The target is an ImmA/IrrE family metallo-endopeptidase from the Terrabacteria group, possibly a single domain of the full protein.

Target sequence: MEVTRVLGMLERIASGLGVRIIEAPPPEGKGCYSHQSGLIVLAPWLSHREKVGTLGHELGHAIAGDEAVDDPRFTARQERAADQFAARLLINRREVEIAERAYGPNWPKIAHELGVTEHLLGVWMEMHASRN

Starting 68-residue minibinder: MSKEAEELVEEAFEKFPGKSDSELLFKLAKYLFELTEAGDSEESWDRIDEANEALDLLNDRIEERAEQ

Folding the sequences together gives this model.
């Protein structure tokens, strides 16, 4: 559950994709991906946990080659896919099971132990709960 | 770490000789993305878990080599 090691992995993935990462104020929110520039921007005020989740999300856009579209439903689909990718990339089922055994259904503590945000753990849990 | 994850890492090294560590990590991450896009089935979840573990394993091996 080492945040520094996970950030290293995410940076390597970006490098292998040919995408640069900078820390600067993004136009909105916590970060962005520009397909035209091959660039991920991360807000410099993010906690380490937020940085991990945000970079994972932006990598989802980068792998998909997402470009801005003028359709809110298509945009929402792009965002959901990026979140789902980040959750599946950053959260290991075995580690969740171990943390659940140790702490019970204390999801804030579990998210902290996994080095991810509660939002991202929530995404992961929704994907697992809807499994049939 | 599952056998399936170890096999996936070994296949990546065999299939892409001469690729950098970063390129191999990217290829596994892209595979995970493609699995996610394929939808939610029980078989799909097993493949996703294996790919997630393979990324950890490959990154661990890269980190170990960097420390030499």

The site is mostly helical, combining greasy target residues (M9, I13, L17, I63, F85, L89) with arginines (R5, R12, R88, R93, R131). The binder faces it with helices 2 and 3. All structures and outcomes here are computer predictions, not measurements. Mutated residues are always the binder's, and the partners they touch are the target's. Each mutant is built from, and compared with, the current lead, initially the starting design.

## Mutant 1

Q: L25 touches target M9 and R12, N52 hydrogen-bonds to the backbone of R88, L89 and I91, L55 grazes M9 and L89, and E42 has no lasting partner. What do L25→W, E42→F, N52→M and L55→K do?

A: Predicted binding is much weaker, with no reliable pose. Methionine cannot replace the amide's hydrogen bonds, and lysine brings charge to a greasy patch; either could contribute.

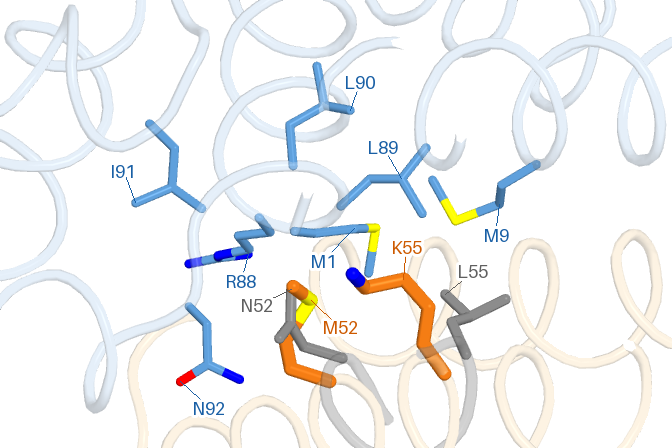
N52→M and L55→K near target M9 and R88–N92, with old side chains gray, new ones orange and target residues blue. Dashes in these pictures mark polar contacts in a single prediction; a bond that most other predictions lack is treated as absent in the text.

## Mutant 2

Q: L32 rests against target F85, R88 and L89, T36 meets Q84 and R88, E63 pairs with R12, and L57 has no partner. How do L32→F, T36→I, L57→A and E63→A fare?

A: Together they are predicted to be harmless. F32 keeps leucine's partners and I36 meets F85 and R88. New salt bridges to R5 and R88 may offset the one lost to R12. The lead stays.

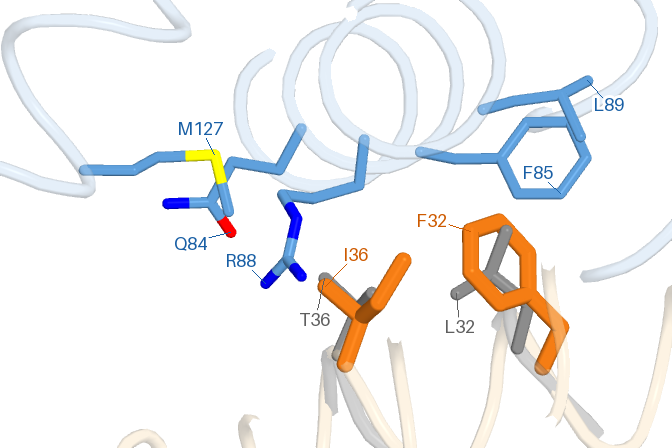
L32→F and T36→I beside target Q84, F85, R88 and L89.

## Mutant 3

Q: F26 covers target G16 and L17, while F33 spans G60, I63, A64 and F85. What about F26→L and F33→V, with L32→F and E63→W?

A: The calculation strongly disfavors them. L26 keeps its partners and W63 moves to T4 and R5, but V33 reaches only F85. Valine probably underfills the ring's hydrophobic pocket.

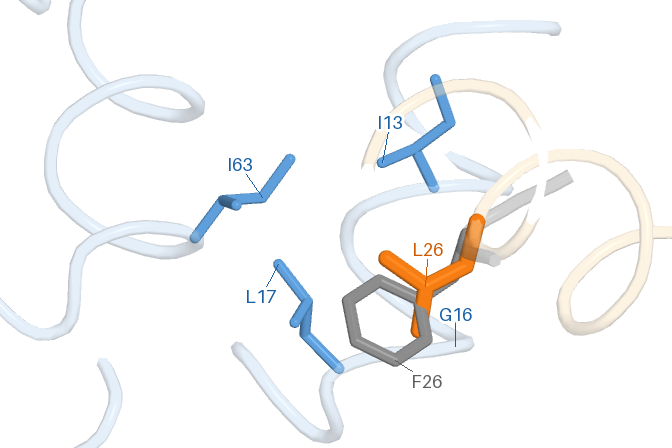
F26→L among target I13, G16, L17 and I63.

## Mutant 4

Q: S22 hydrogen-bonds to target R12's backbone, N59 touches M9 and bonds to R12, T36 meets R88, and E53 skims N92. What follows from S22→A, T36→A, E53→R and N59→F?

A: This mutant is predicted to bind far more weakly and has no dependable placement. Losing hydrogen bonds to R12 is one plausible cause, and adding positive charge near an arginine-rich surface another.

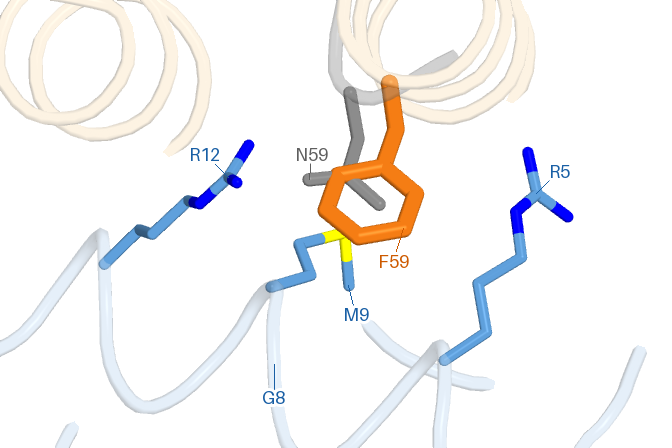
N59→F near target R5, G8, M9 and R12.

## Mutant 5

Q: W45 lies against target R88, M127, H128 and R131. What happens with W45→I, plus F26→Y, T36→V and N52→Q at the contacts already described?

A: Predicted binding is essentially unchanged, so the lead stays. Y26 and V36 keep their partners, and Q52 preserves the backbone hydrogen bonds. I45 touches only R131, suggesting that tryptophan's broad contact is dispensable.

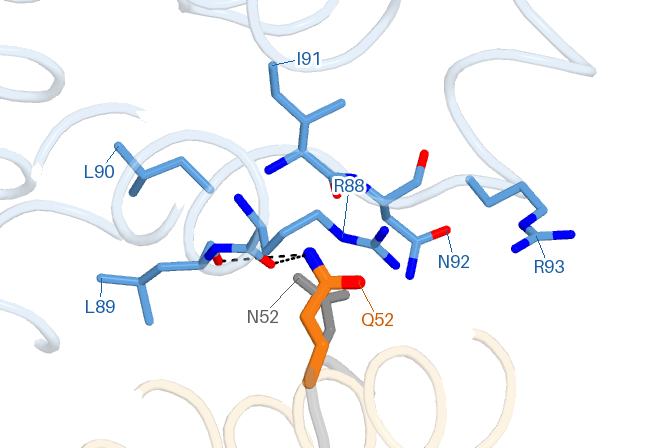
N52→Q beside target R88–R93.

## Mutant 6

Q: I48 leans on target R88, and D60 forms a salt bridge with R5. What comes of I48→M and D60→G, alongside F26→M and F33→I at the aromatic contacts?

A: The set is predicted to be very harmful. Both methionines keep their partners, but I33 loses G60 and A64, and G60 of the binder abandons R5. An underfilled pocket is again suspect, as is glycine's tendency to loosen helices.

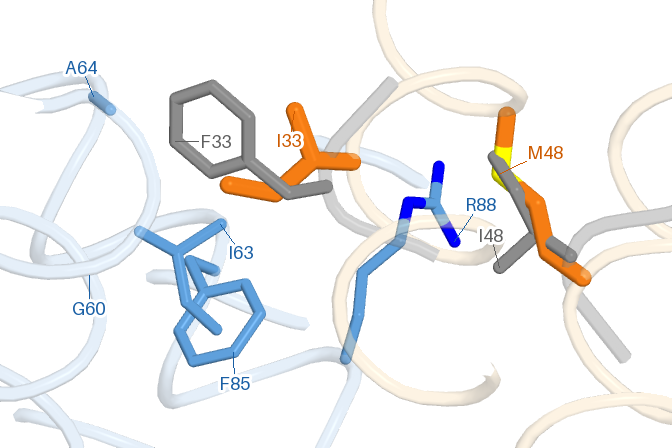
F33→I and I48→M with target G60, I63, A64, F85 and R88.

## Mutant 7

Q: S22, I48, N52 and D60 engage target R12, R88, the R88–N92 stretch and R5, respectively. How do S22→G, I48→L, N52→L and D60→E compare?

A: Predicted binding is weaker. L48 stays on R88, but G22 and L52 lose their side-chain hydrogen bonds and E60 only brushes R5. Greasy contact at 52 seems a poor substitute for an amide.

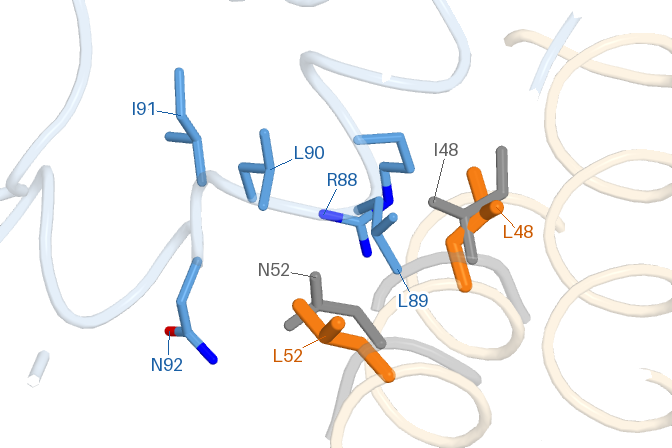
N52→L and I48→L along target R88–N92.

## Mutant 8

Q: L25 and L55 sit by target M9, while D49 pairs with R93 and E63 with R12. What results from L25→K, D49→E, L55→F and E63→L?

A: They are heavily disfavored by the calculation, which finds no convincing complex. Lysine beside R12 could be repelled, and phenylalanine could crowd the interface.

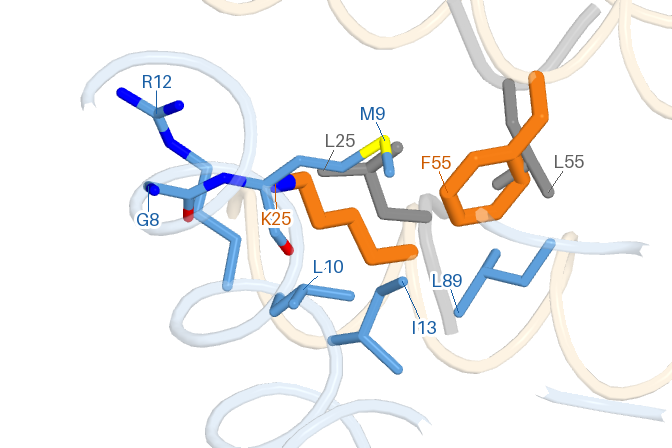
L25→K and L55→F, overlaid on the lead's pose, near target M9, R12, I13 and L89.

## Mutant 9

Q: S22 contacts target R12 and S15, whereas binder V9, E43 and L57 have no steady partners. What is the effect of V9→I, S22→A, E43→D and L57→A?

A: The mutant is predicted to bind more weakly. A22 keeps only S15, and the others still make no contact. The missing hydroxyl is the visible suspect, though effects on the binder's fold remain possible.

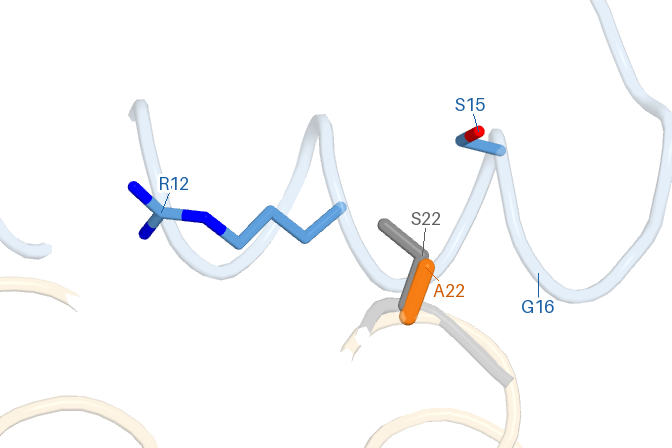
S22→A beside target R12, S15 and G16.

## Mutant 10

Q: E37 grazes target A81, and D40, in a loop, grazes S130. What if E37→Q and D40→N join F26→Y and W45→I?

A: Predicted binding is stronger, and all four are carried into a new lead. N40 now touches M127, Q37 skims A81 and Q84, and Y26 and I45 behave as in mutant 5. That mutant gained nothing, so the neutral amides may be what helps, although nothing isolates them.

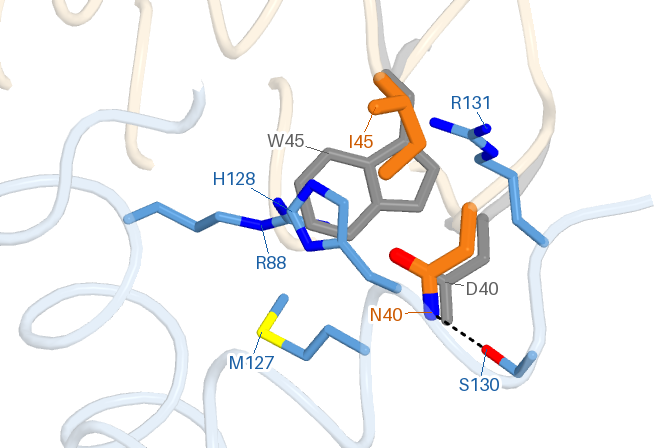
W45→I and D40→N near target R88, M127, H128, S130 and R131.

## Mutant 11

Q: In this lead, L25 and N59 contact target R12, Q37 skims A81, and D46 pairs with R93. How do L25→D, Q37→S, D46→Y and N59→D perform?

A: They are predicted to be harmful. D25 bridges to R12 and D59 to R5 and R12, but binder E63 loses its bridge, and S37 and Y46 lack partners. Clustered acids may simply compete for one arginine.

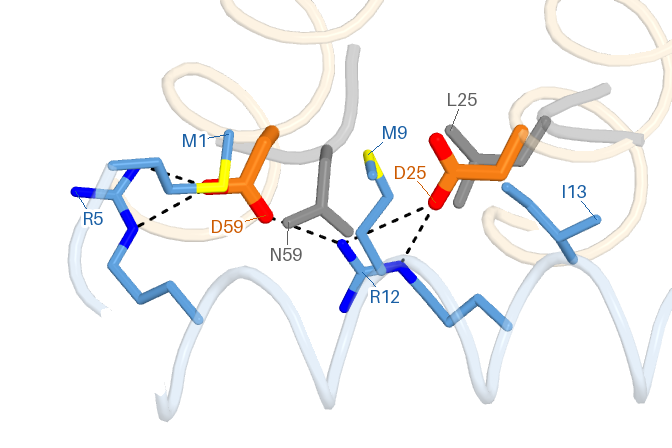
N59→D and L25→D near target R5, M9, R12 and I13.

## Mutant 12

Q: A29 sits against target I13, I62 and E63 contact R12, and Q37 lies near A81. What do A29→L, Q37→W, I62→E and E63→W bring?

A: Predicted binding is far weaker, and no trustworthy pose emerges. Leucine may not fit where alanine approaches so closely, but the other mutations cloud the cause.

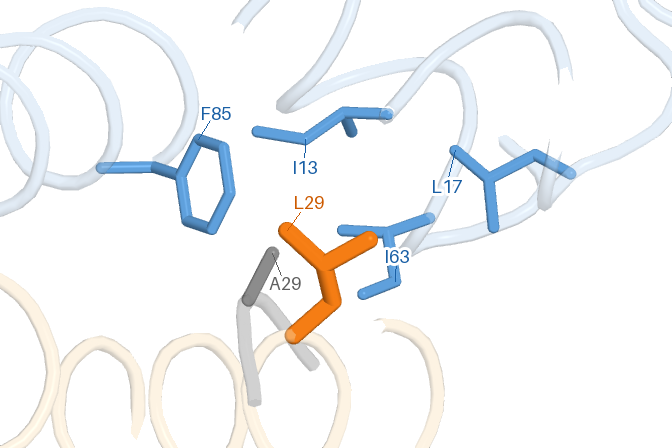
A29→L among target I13, L17, I63 and F85.

## Mutant 13

Q: L25 and N59 flank target R12, while Q37 and E53 lightly touch A81 and N92, respectively. What about L25→I, Q37→W, E53→Y and N59→E?

A: The calculation disfavors them by a wide margin. E59 bridges to R12 and I25 meets R12 and I13, while the new aromatics make only glancing contact. Binder K30, L32 and F33 each lose some contact, suggesting that helix 2 is less well seated.

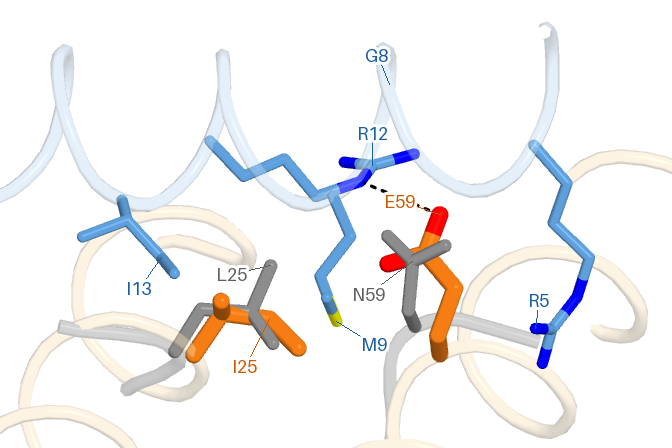
N59→E and L25→I beside target R5, M9, R12 and I13.

## Mutant 14

Q: A29 touches target I13, N40 touches M127, and D46 and D49 both pair with R93. How do A29→V, N40→A, D46→E and D49→E fare?

A: This combination is predicted to bind more weakly. V29 adds F85 and E49 adds H128, but A40 and E46 lose their partners. Binder L32 also leaves F85 and R88, perhaps displaced by the bulkier valine.

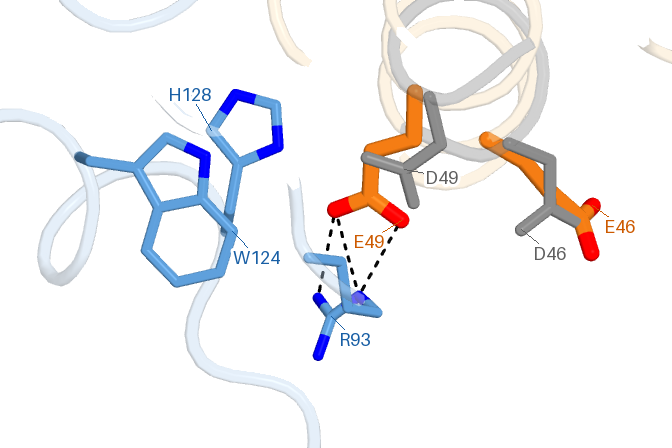
D49→E and D46→E near target R93, W124 and H128.

## Mutant 15

Q: L25 contacts target R12, L32 and I48 lie against R88, and D56 brushes M9. What follows from L25→P, L32→R, I48→N and D56→T?

A: They are predicted to be severely harmful, leaving the pose uncertain. Proline probably distorts helix 2, while arginine would put positive charge beside F85, L89 and the like-charged R88.

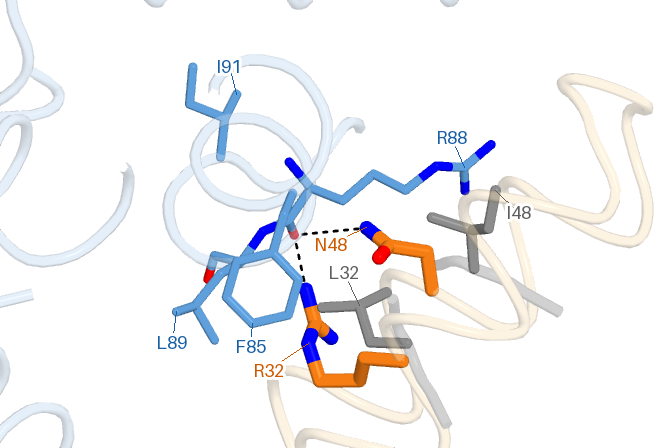
L32→R and I48→N by target F85, R88, L89 and I91.

## Mutant 16

Q: N52 now hydrogen-bonds to target R88, L89 and N92, D46 pairs with R93, D56 brushes M9, and K27 has no partner. What do K27→L, D46→E, N52→Q and D56→S do?

A: The calculation favors them, and all four enter the lead. Q52 adds a bond to I91's backbone and S56 bonds to R5, while L27 and E46 make no steady contact. The new hydrogen bonds may explain the gain, though Q52 brought no evident benefit in mutant 5.

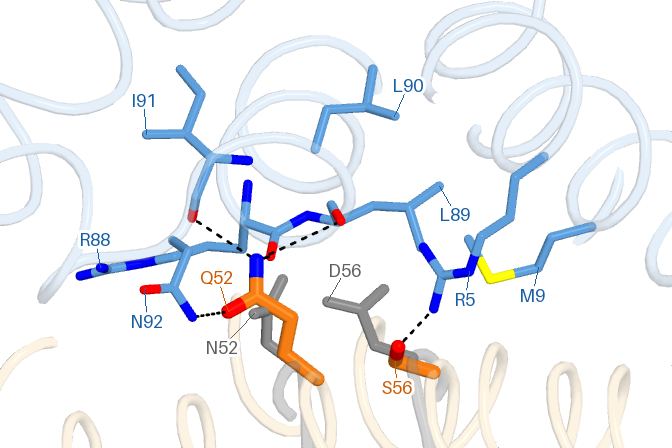
N52→Q and D56→S with target R5, M9 and R88–N92.

## Mutant 17

Q: L32 contacts target F85, R88 and L89, I45 touches R131, Q52 bonds along R88–N92, and L35 has no partner. What is the effect of L32→Q, L35→A, I45→L and Q52→N?

A: Predicted binding is weaker. L45 adds H128, but Q32 keeps only F85 and N52 bonds only to R88. Asparagine served in earlier leads, so the polar residue at 32 is the likelier cause.

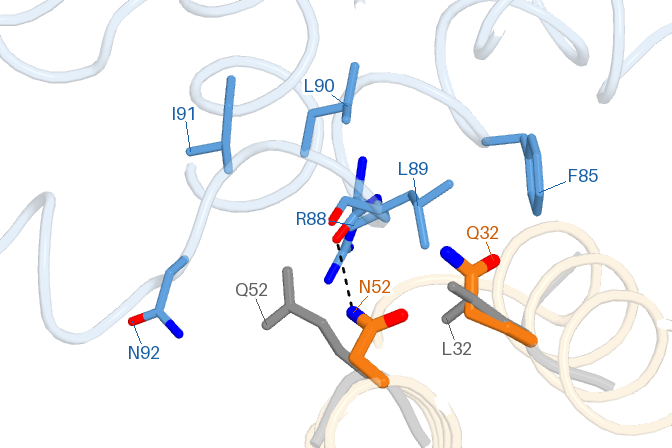
Q52→N and L32→Q beside target F85 and R88–N92.

## What the predictions favor

The best design overall is mutant 16, predicted to bind more tightly than the start. It carries F26→Y, K27→L, E37→Q, D40→N, W45→I, D46→E, N52→Q and D56→S.

Final sequence: MSKEAEELVEEAFEKFPGKSDSELLYLLAKYLFELTQAGNSEESIERIDEAQEALSLLNDRIEERAEQ

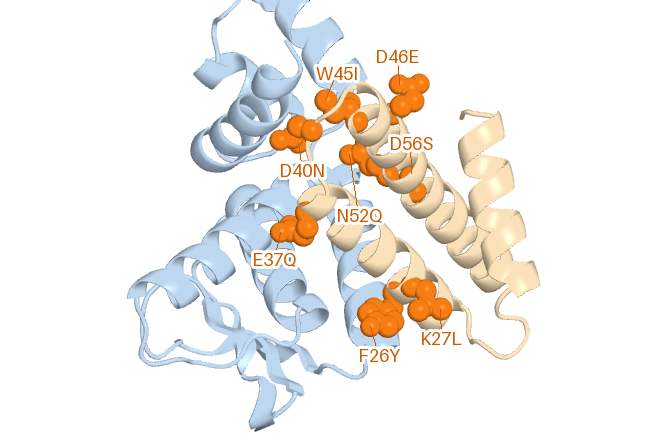
The final complex, with the target pale blue, the binder pale orange and side chains that differ from the start as orange spheres.

Because mutations came in groups, each preference is an inference. The predictions favor a hydrophobic face on binder helix 2: leucine at 25 against target R12 and I13, an aromatic at 26 over G16 and L17, small alanine at 29, leucine or phenylalanine at 32 by F85 and L89, and phenylalanine at 33 in the pocket by I63 and A64.

Around that face, they favor an amide at binder 52 for the target's R88–I91 backbone, serine at 22, and neutral polar residues at 37, 40, 56 and 59. Acids at 49, 60 and 63 pair with target R93, R5 and R12, and isoleucine suffices at 45.

They argue against shrinking 33, enlarging 29, placing charge or proline at 25, making 32 polar or making 52 greasy. Extra acids around target R12 bring no predicted gain, even when they form salt bridges.